The target is the head decoration protein from Aeromonas.

Target sequence: MKLGTQQKTRTDVMQYCIDGQFAVKTIELPSALTADLKAGDCIDPATGALLTGTATEVAVVADLTLKGSKTVIVFNKHVILFKNSLTAASGAGVTKAIELIEADPFIQFSK

Starting binder sequence: MSIYEKLEQILNEVTKDLPTKNEKEIEEKLKEKFKEVIDEAGKDPDAARIVQKTYQKAKRFIKKYFE

Predicted starting complex, target first:
């Protein structure tokens, strides 16, 4: 029973993008992921760890990324995201993610 | 510079004003920037299609932002 409910897709998180060429980018991690990441996971881009309330940077995972991967596809520019689709290490991590993304002029939230 | 690089530069330039300018100002700047690139791309039909598609999607993006 591991179906569906764990597998958010990009469109569950992204309302709109101007062009897929700009909407996502691949980041490289220093170490392989120790757990799966799903669309909407807010991570520290330096490590791939789920965001906490003390974070200073954020990336939002765009696509399912399996444990063992050293690369993650994340949202980049000219996208509108659903604020309520974001997840993190904690509620404080989600709050911090929203704060950091609202400061980014190239990523927008839906109303 | 590739067509996608030019479009990214234009979109960055236009959309960074979203928090501080009204929809009309943003749309007028978008139109001006895209007119320049459309004229330049018009000699290559594939580039022209990409530019026109991107312009229409950018207009919709701006409209969604200001809803």
């Amino acid at each position: 029973m591991k179906l569906g409910t764990q597998q958010k897709t990009r469109t569950d998180v992204m309302q709109y993008c101007i062009d897929g060429q700009f909407a996502v980018k691949t980041i490289e991690l220093p170490s392989a992921l120790t757990a799966d990441l799903k669309a909407g996971d807010c991570i520290d881009p330096a490590t791939g760890a789920l965001l906490t309330g003390t974070a200073t940077e954020v990336a939002v995972v765009a696509d399912l990324t399996l444990k063992g991967s050293k690369t993650v596809i994340v949202f980049n520019k000219h996208v509108i995201l659903f604020k309520n689709s974001l997840t993190a290490a904690s509620g404080a991590g989600v709050t911090k993610a929203i704060e950091l993304i609202e400061a980014d002029p190239f990523i927008q939230f839906s109303k | 510079m590739s067509i996608y690089e030019k479009l990214e530069q234009i979109l960055n330039e236009v959309t960074k004003d979203l928090p501080t300018k009204n929809e009309k100002e943003i749309e007028e700047k978008l139109k001006e920037k895209f007119k320049e690139v459309i004229d330049e791309a018009g000699k290559d039909p594939d580039a022209a299609r990409i530019v026109q598609k991107t312009y229409q999607k950018a207009k919709r993006f701006i409209k969604k932002y200001f809803e």

All structures and binding effects described here come from computation rather than experiment.

## Design 1

N12→H/F61→V lowers predicted affinity relative to the starting binder, which remains the parent. In the parent, N12 on helix 1 hydrogen-bonds to target H78 and touches F106, while F61 on helix 3 lies against target Y16, I18, H78, V79, I80 and Q108. The variant cannot be placed reliably on the target. Valine is probably too small to cover that broad, largely hydrophobic patch, but either edit could be responsible.

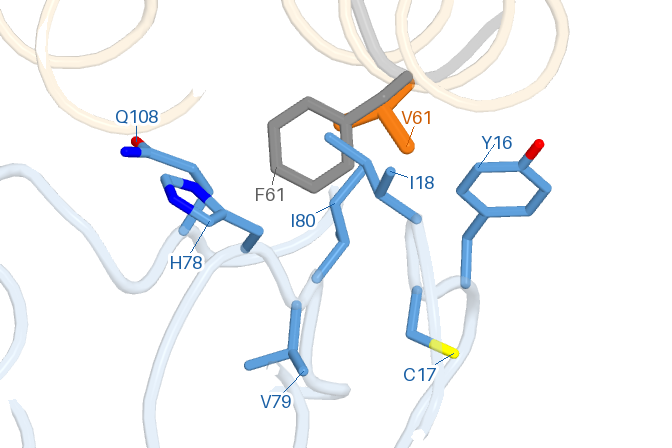
F61→V, with the variant overlaid on the parent's pose, shows the old side chain in gray, the new in orange, and target residues including Y16, I18 and I80 in blue. Here and below, any dashes link polar atoms that lie close in one sampled model; the text goes by what most predictions agree on, which may be fewer bonds.

## Design 2

With L7→I, predicted affinity is about the same, and the edit is not kept. On helix 1, leucine only grazes target F22, whereas isoleucine rests against it. Elsewhere, binder T15 loses its hydrogen bond to target H78. The gain and loss may cancel, or both may be minor.

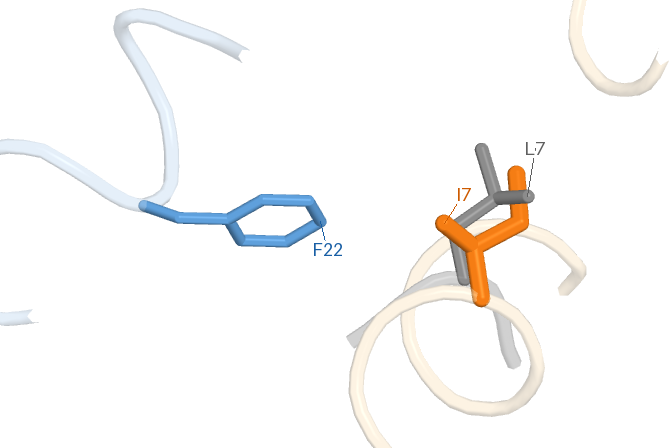
L7→I beside target F22.

## Design 3

F66→I gives lower predicted affinity and is dropped. F66, near the end of helix 3, has no persistent contact with the target, yet the variant's binding mode is uncertain. The contacts do not explain this; the ring may help support the binder's own fold.

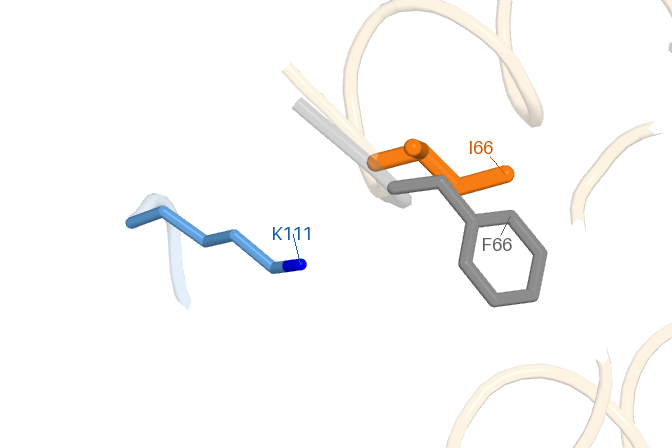
F66→I with target K111.

## Design 4

Predicted affinity is lower for T15→Y, so threonine stays. In the parent, this helix 1 residue sits against target H78 and hydrogen-bonds to it. The variant has no dependable placement from which to read contacts, but a long, rigid tyrosine may be too bulky so close to the histidine.

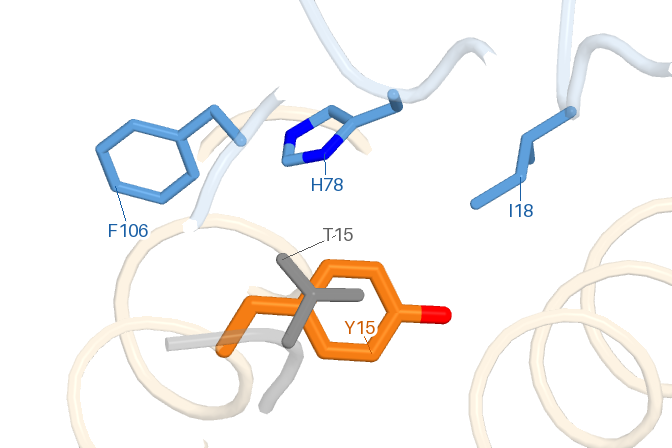
T15→Y near target I18, H78 and F106.

## Design 5

N12→W/F61→L also lowers predicted affinity and is discarded. It replaces the small amide that bonds to target H78 with a large indole, and the ring spanning the patch around target I18 and I80 with a shorter, branched chain. How the variant would bind is unclear. Crowding at 12 and poor coverage at 61 are both plausible, and this pair cannot separate them.

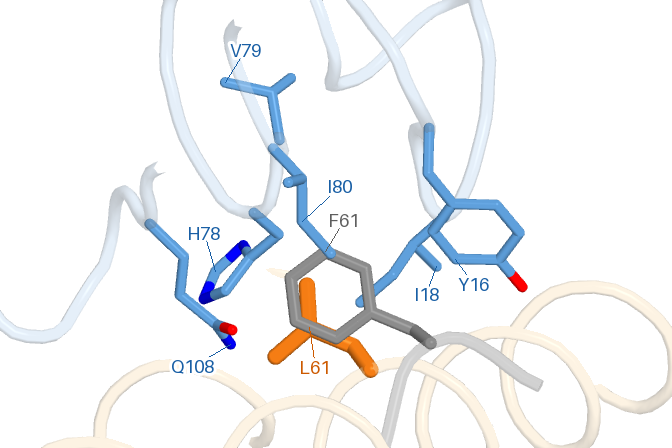
F61→L among target Y16, I18, H78, V79, I80 and Q108.

## Design 6

R60→A leaves predicted affinity essentially unchanged, and the parent stands. Arginine on helix 3 leans on target Y16, and alanine still reaches that ring. The useful contact probably lies close to the binder's backbone, with little contribution from the charged tip.

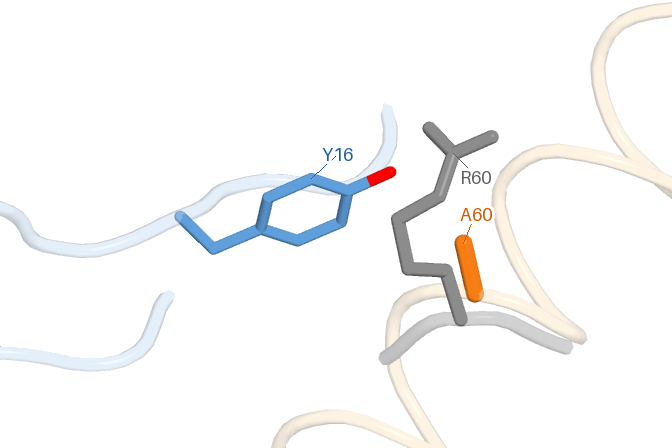
R60→A next to target Y16.

## Design 7

K57→E makes little difference to predicted affinity and is not adopted. On helix 3, K57 lies against target Y16 and I18, bonds to Y16 through a backbone hydrogen bond, and donates another to the backbone of I18. Glutamate keeps the I18 contact and hydrogen-bonds to Y16, while binder F61 picks up target C17. A positive charge seems unnecessary here when another long polar side chain can stand in.

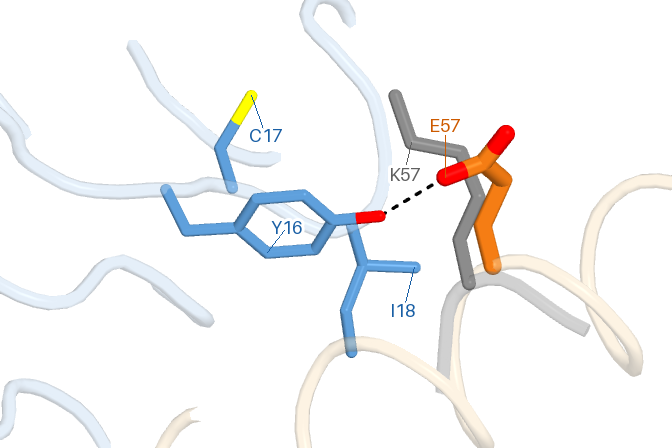
K57→E alongside target Y16, C17 and I18.

## Design 8

With K64→I, predicted affinity is much higher, and this design becomes the parent. Both residues contact target Y16 and I80 from helix 3, so the partners stay the same while the chemistry changes. Isoleucine probably suits these aromatic and aliphatic surfaces because it offers a compact hydrophobic group, with no charge to keep hydrated and less flexibility to lose. The gain comes despite the loss of hydrogen bonds from binder T15 to target H78 and from binder K57 to the target I18 backbone.

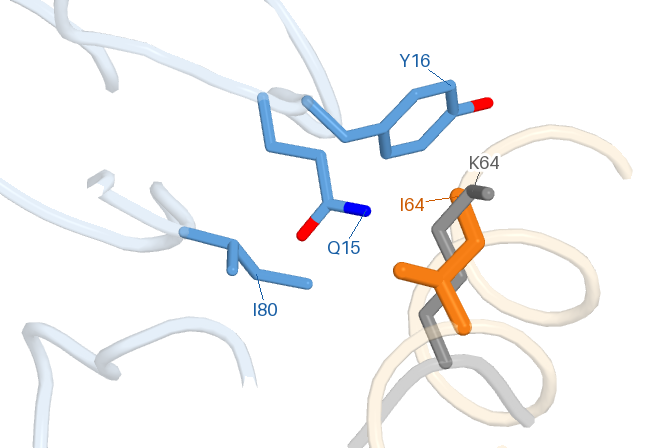
K64→I with target Q15, Y16 and I80.

## Design 9

N12→F has lower predicted affinity than the new parent and is set aside. Phenylalanine keeps the contact with target F106 but cannot make asparagine's hydrogen bond to H78. Other helix 1 contacts shift too: the salt bridge from binder E8 to target K77 and the contact from binder L18 to target Q108 disappear. Binder T15 regains its bond to target H78 and binder P19 touches target P105, apparently without compensating. Position 12 seems to suit a small polar group.

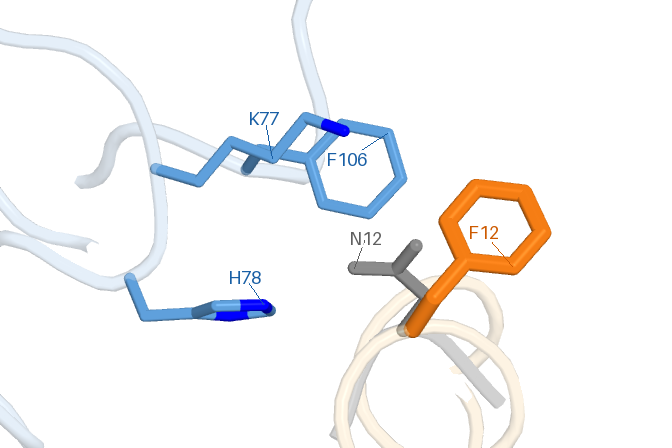
N12→F near target K77, H78 and F106.

## Design 10

Predicted affinity is higher with P19→R/T20→K, and both edits pass into the parent. Neither original helix 1 residue holds a lasting contact with the target. R19 now hydrogen-bonds to the backbone of target E102, D104 and I107, and also to Q108, while K20 stays clear. Arginine's guanidinium group is well suited to donating to a cluster of backbone carbonyls, making it the likelier source of the gain, though the edits arrive together.

On helix 3, binder A58 gains contact with target I18 and binder F61 with target C17, while binder K57 loses its backbone hydrogen bond with target Y16.

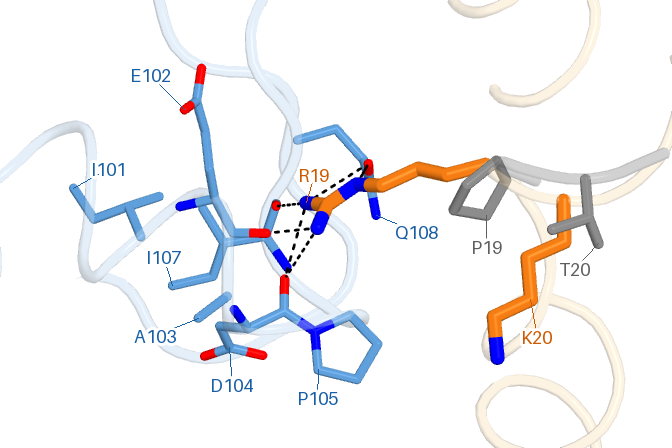
P19→R/T20→K with target residues including E102, D104, I107 and Q108.

## Design 11

F61→Y holds predicted affinity about level, so phenylalanine is retained. Tyrosine still covers target Y16, I18, H78, V79 and I80. It gives up C17 and Q108 but adds a hydrogen bond to the V79 backbone. The shared aromatic ring appears to do the main work, with the hydroxyl bringing no net benefit.

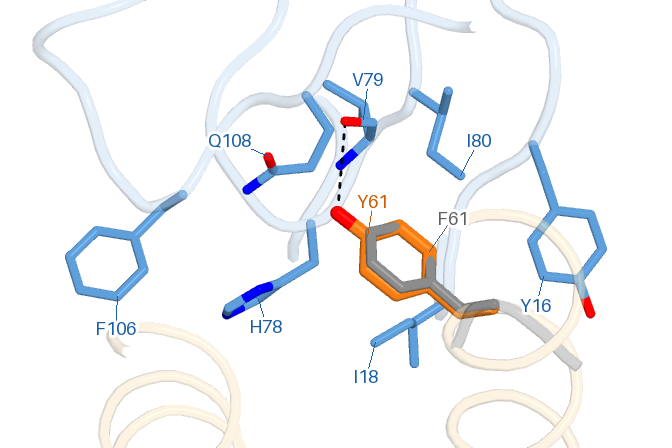
F61→Y among target residues including Y16, I18, H78, V79 and I80.

## Design 12

For R19→E, predicted affinity is far lower, and arginine stays. The hydrogen bonds to target E102, D104, I107 and Q108 vanish, leaving glutamate just brushing E102 and Q108. A carboxylate cannot donate to backbone carbonyls and may be repelled by this acidic stretch. Binder K57 recovers its backbone bond with target Y16, and binder F61 loses target C17. Because K20 is unchanged, this design shows that the side chain at 19 matters in its own right.

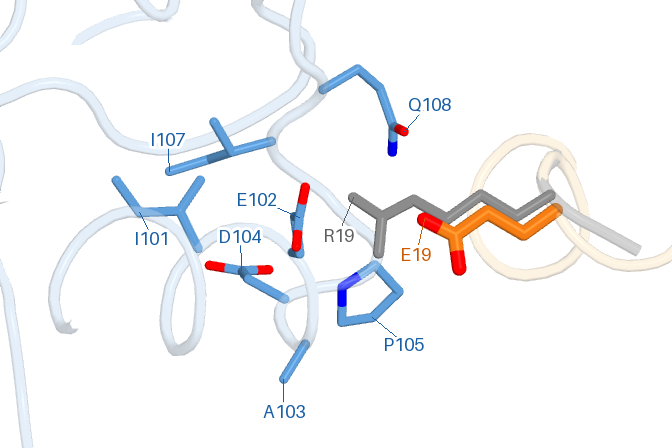
R19→E facing target residues including E102, D104, I107 and Q108.

## Design 13

K57→L/R60→K sharply lowers predicted affinity and is not carried forward. L57 keeps target I18 but loses Y16, whereas K60 touches Y16 just as arginine does. Binder F61 also loses target Q108. Since position 60 tolerates alanine in an earlier parent, and both lysine and glutamate at 57 engage target Y16, leucine is the more likely cause. Neither edit is tested alone, however.

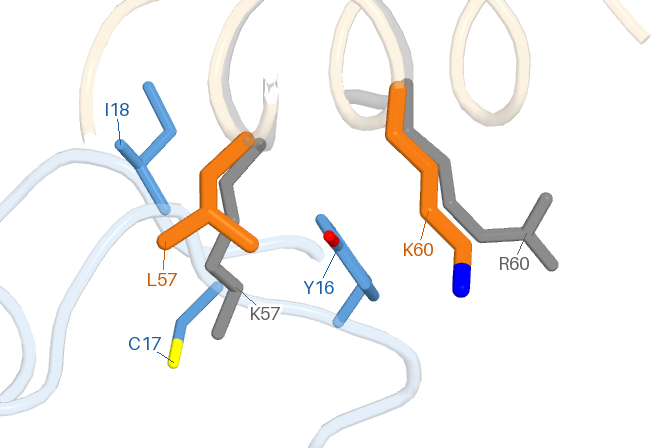
K57→L/R60→K beside target Y16, C17 and I18.

## Design 14

Predicted affinity scarcely moves with Y65→F, and the parent is unchanged. Either ring rests on target Q108 from helix 3, which suggests that tyrosine's hydroxyl is dispensable.

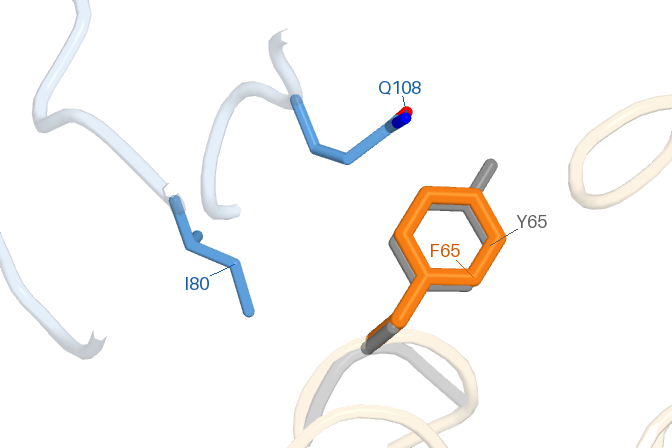
Y65→F with target I80 and Q108.

## Design 15

F66→E results in lower predicted affinity and is left behind. In this parent, F66 only skims target K111, and glutamate does the same, forming no salt bridge despite its opposite charge. Binder T15 loses contact with target H78. As with isoleucine at 66, the local contacts explain little, and an indirect role for the ring remains possible.

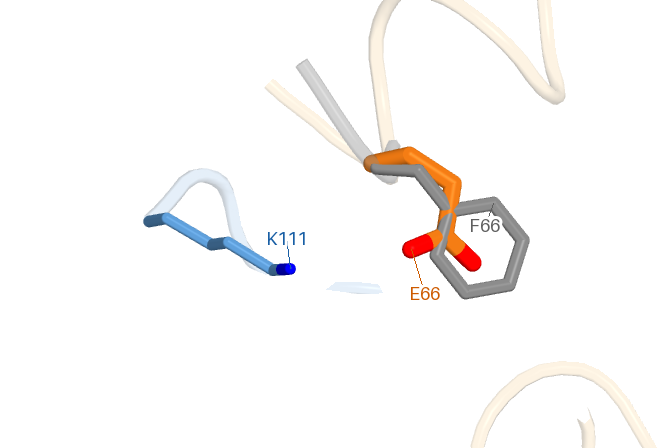
F66→E near target K111.

## Design 16

Y4→W/A58→V gives much lower predicted affinity, so neither edit is kept. Near the start of helix 1, Y4 contacts target Q21 and F22, but tryptophan retains only Q21. On helix 3, valine touches target I18 as alanine does. Binder F61 loses target C17 and Q108, while binder T15 gains target F106. Added bulk at either site may shift how the helices sit, though the effect cannot be assigned to one edit.

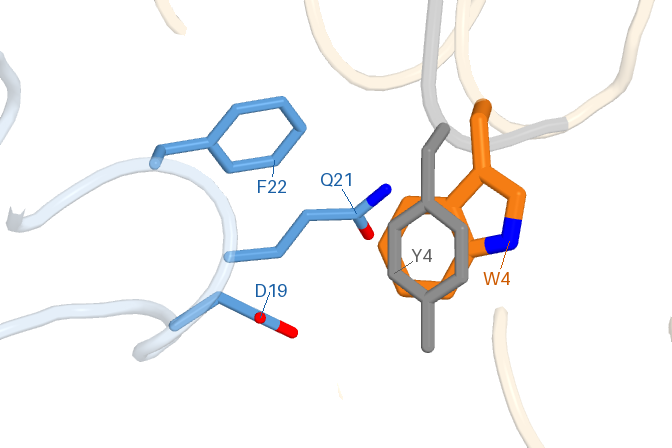
Y4→W with target D19, Q21 and F22.

## Design 17

With F61→I alone, predicted affinity is far lower, and the edit is rejected. The parent's ring reaches target Y16, C17, I18, H78, V79, I80 and Q108, whereas the variant settles into no trustworthy arrangement. Hydrophobicity alone appears insufficient: the site seems to need the reach and flat face of an aromatic ring. This fits the tolerance of tyrosine and the paired designs containing valine or leucine.

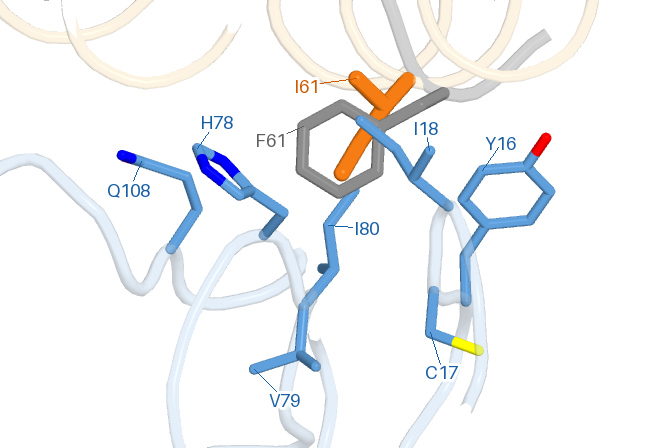
F61→I among target residues including Y16, I18, H78, V79 and I80.

## Design 18

T15→L raises predicted affinity and joins the parent. Threonine in the preceding parent touches target H78 without hydrogen-bonding to it, and leucine contacts the same residue. It probably gives a better nonpolar fit against the histidine ring without tyrosine's bulk. Leucine also favors helices more than threonine does, which may steady helix 1.

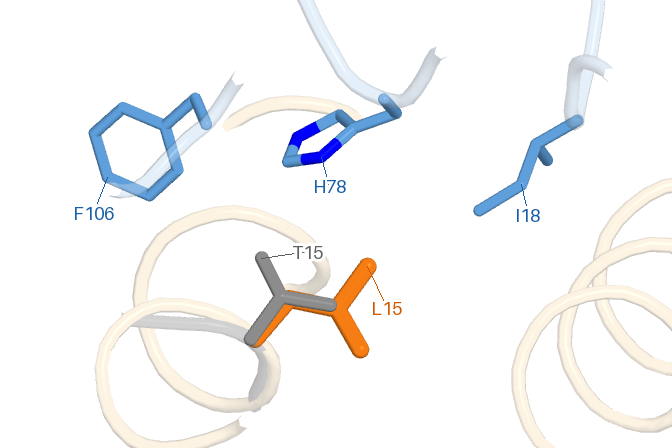
T15→L near target I18, H78 and F106.

## Design 19

N12→D leaves predicted affinity about where it is, so asparagine remains. Aspartate preserves the hydrogen bond to target H78 and the contact with F106, and adds a salt bridge to K77. That extra interaction may be offset by the cost of partly dehydrating the charges. The result again suggests that small size and hydrogen bonding matter most at 12.

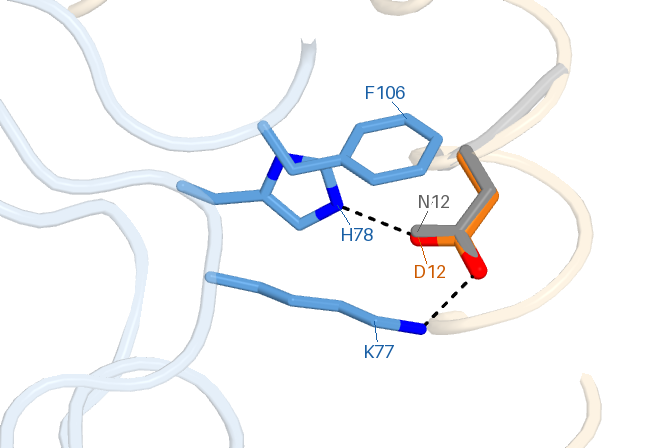
N12→D with target K77, H78 and F106.

## The best design

Design 18 is the best overall. It carries T15→L/P19→R/T20→K/K64→I, with a confidently modelled interface and much higher predicted affinity than the starting binder.

Final binder sequence: MSIYEKLEQILNEVLKDLRKKNEKEIEEKLKEKFKEVIDEAGKDPDAARIVQKTYQKAKRFIKIYFE

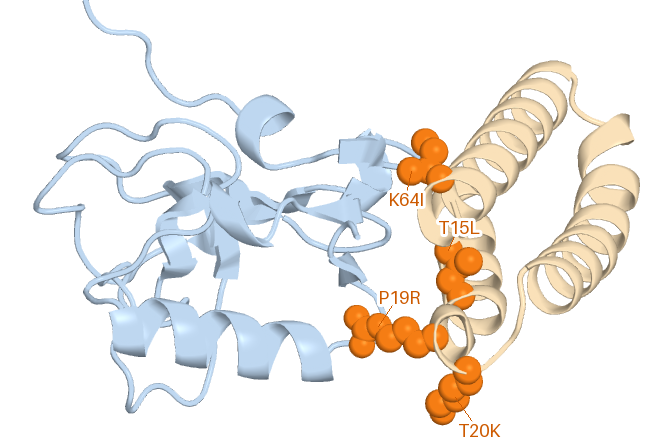
The final complex, with the target in pale blue, the binder in pale orange, and side chains that differ from the start as orange spheres.

## What this target wants from a binder

On helix 3, the predictions favor an aromatic ring at 61, phenylalanine or tyrosine, over target Y16, I18 and H78 through I80. Next to it, they favor hydrophobic isoleucine over lysine at 64, against target Y16 and I80. Position 57 accepts lysine or glutamate, while the charge at 60 and the hydroxyl at 65 appear optional.

On helix 1, they favor arginine at 19 to bond with the target backbone at E102, D104 and I107. Around target H78, they favor leucine at 15 and small, polar asparagine or aspartate at 12. Binder Y4, E8 and L11 complete this face against target F22, with E8 also forming a salt bridge to target K77.

The predictions argue against branched aliphatic residues at 61, glutamate at 19, and aromatic bulk at 12 or 15. They also favor keeping F66 despite its minimal contact. K57→L/R60→K and Y4→W/A58→V are both strongly disfavored as pairs, although the individual effects remain unresolved.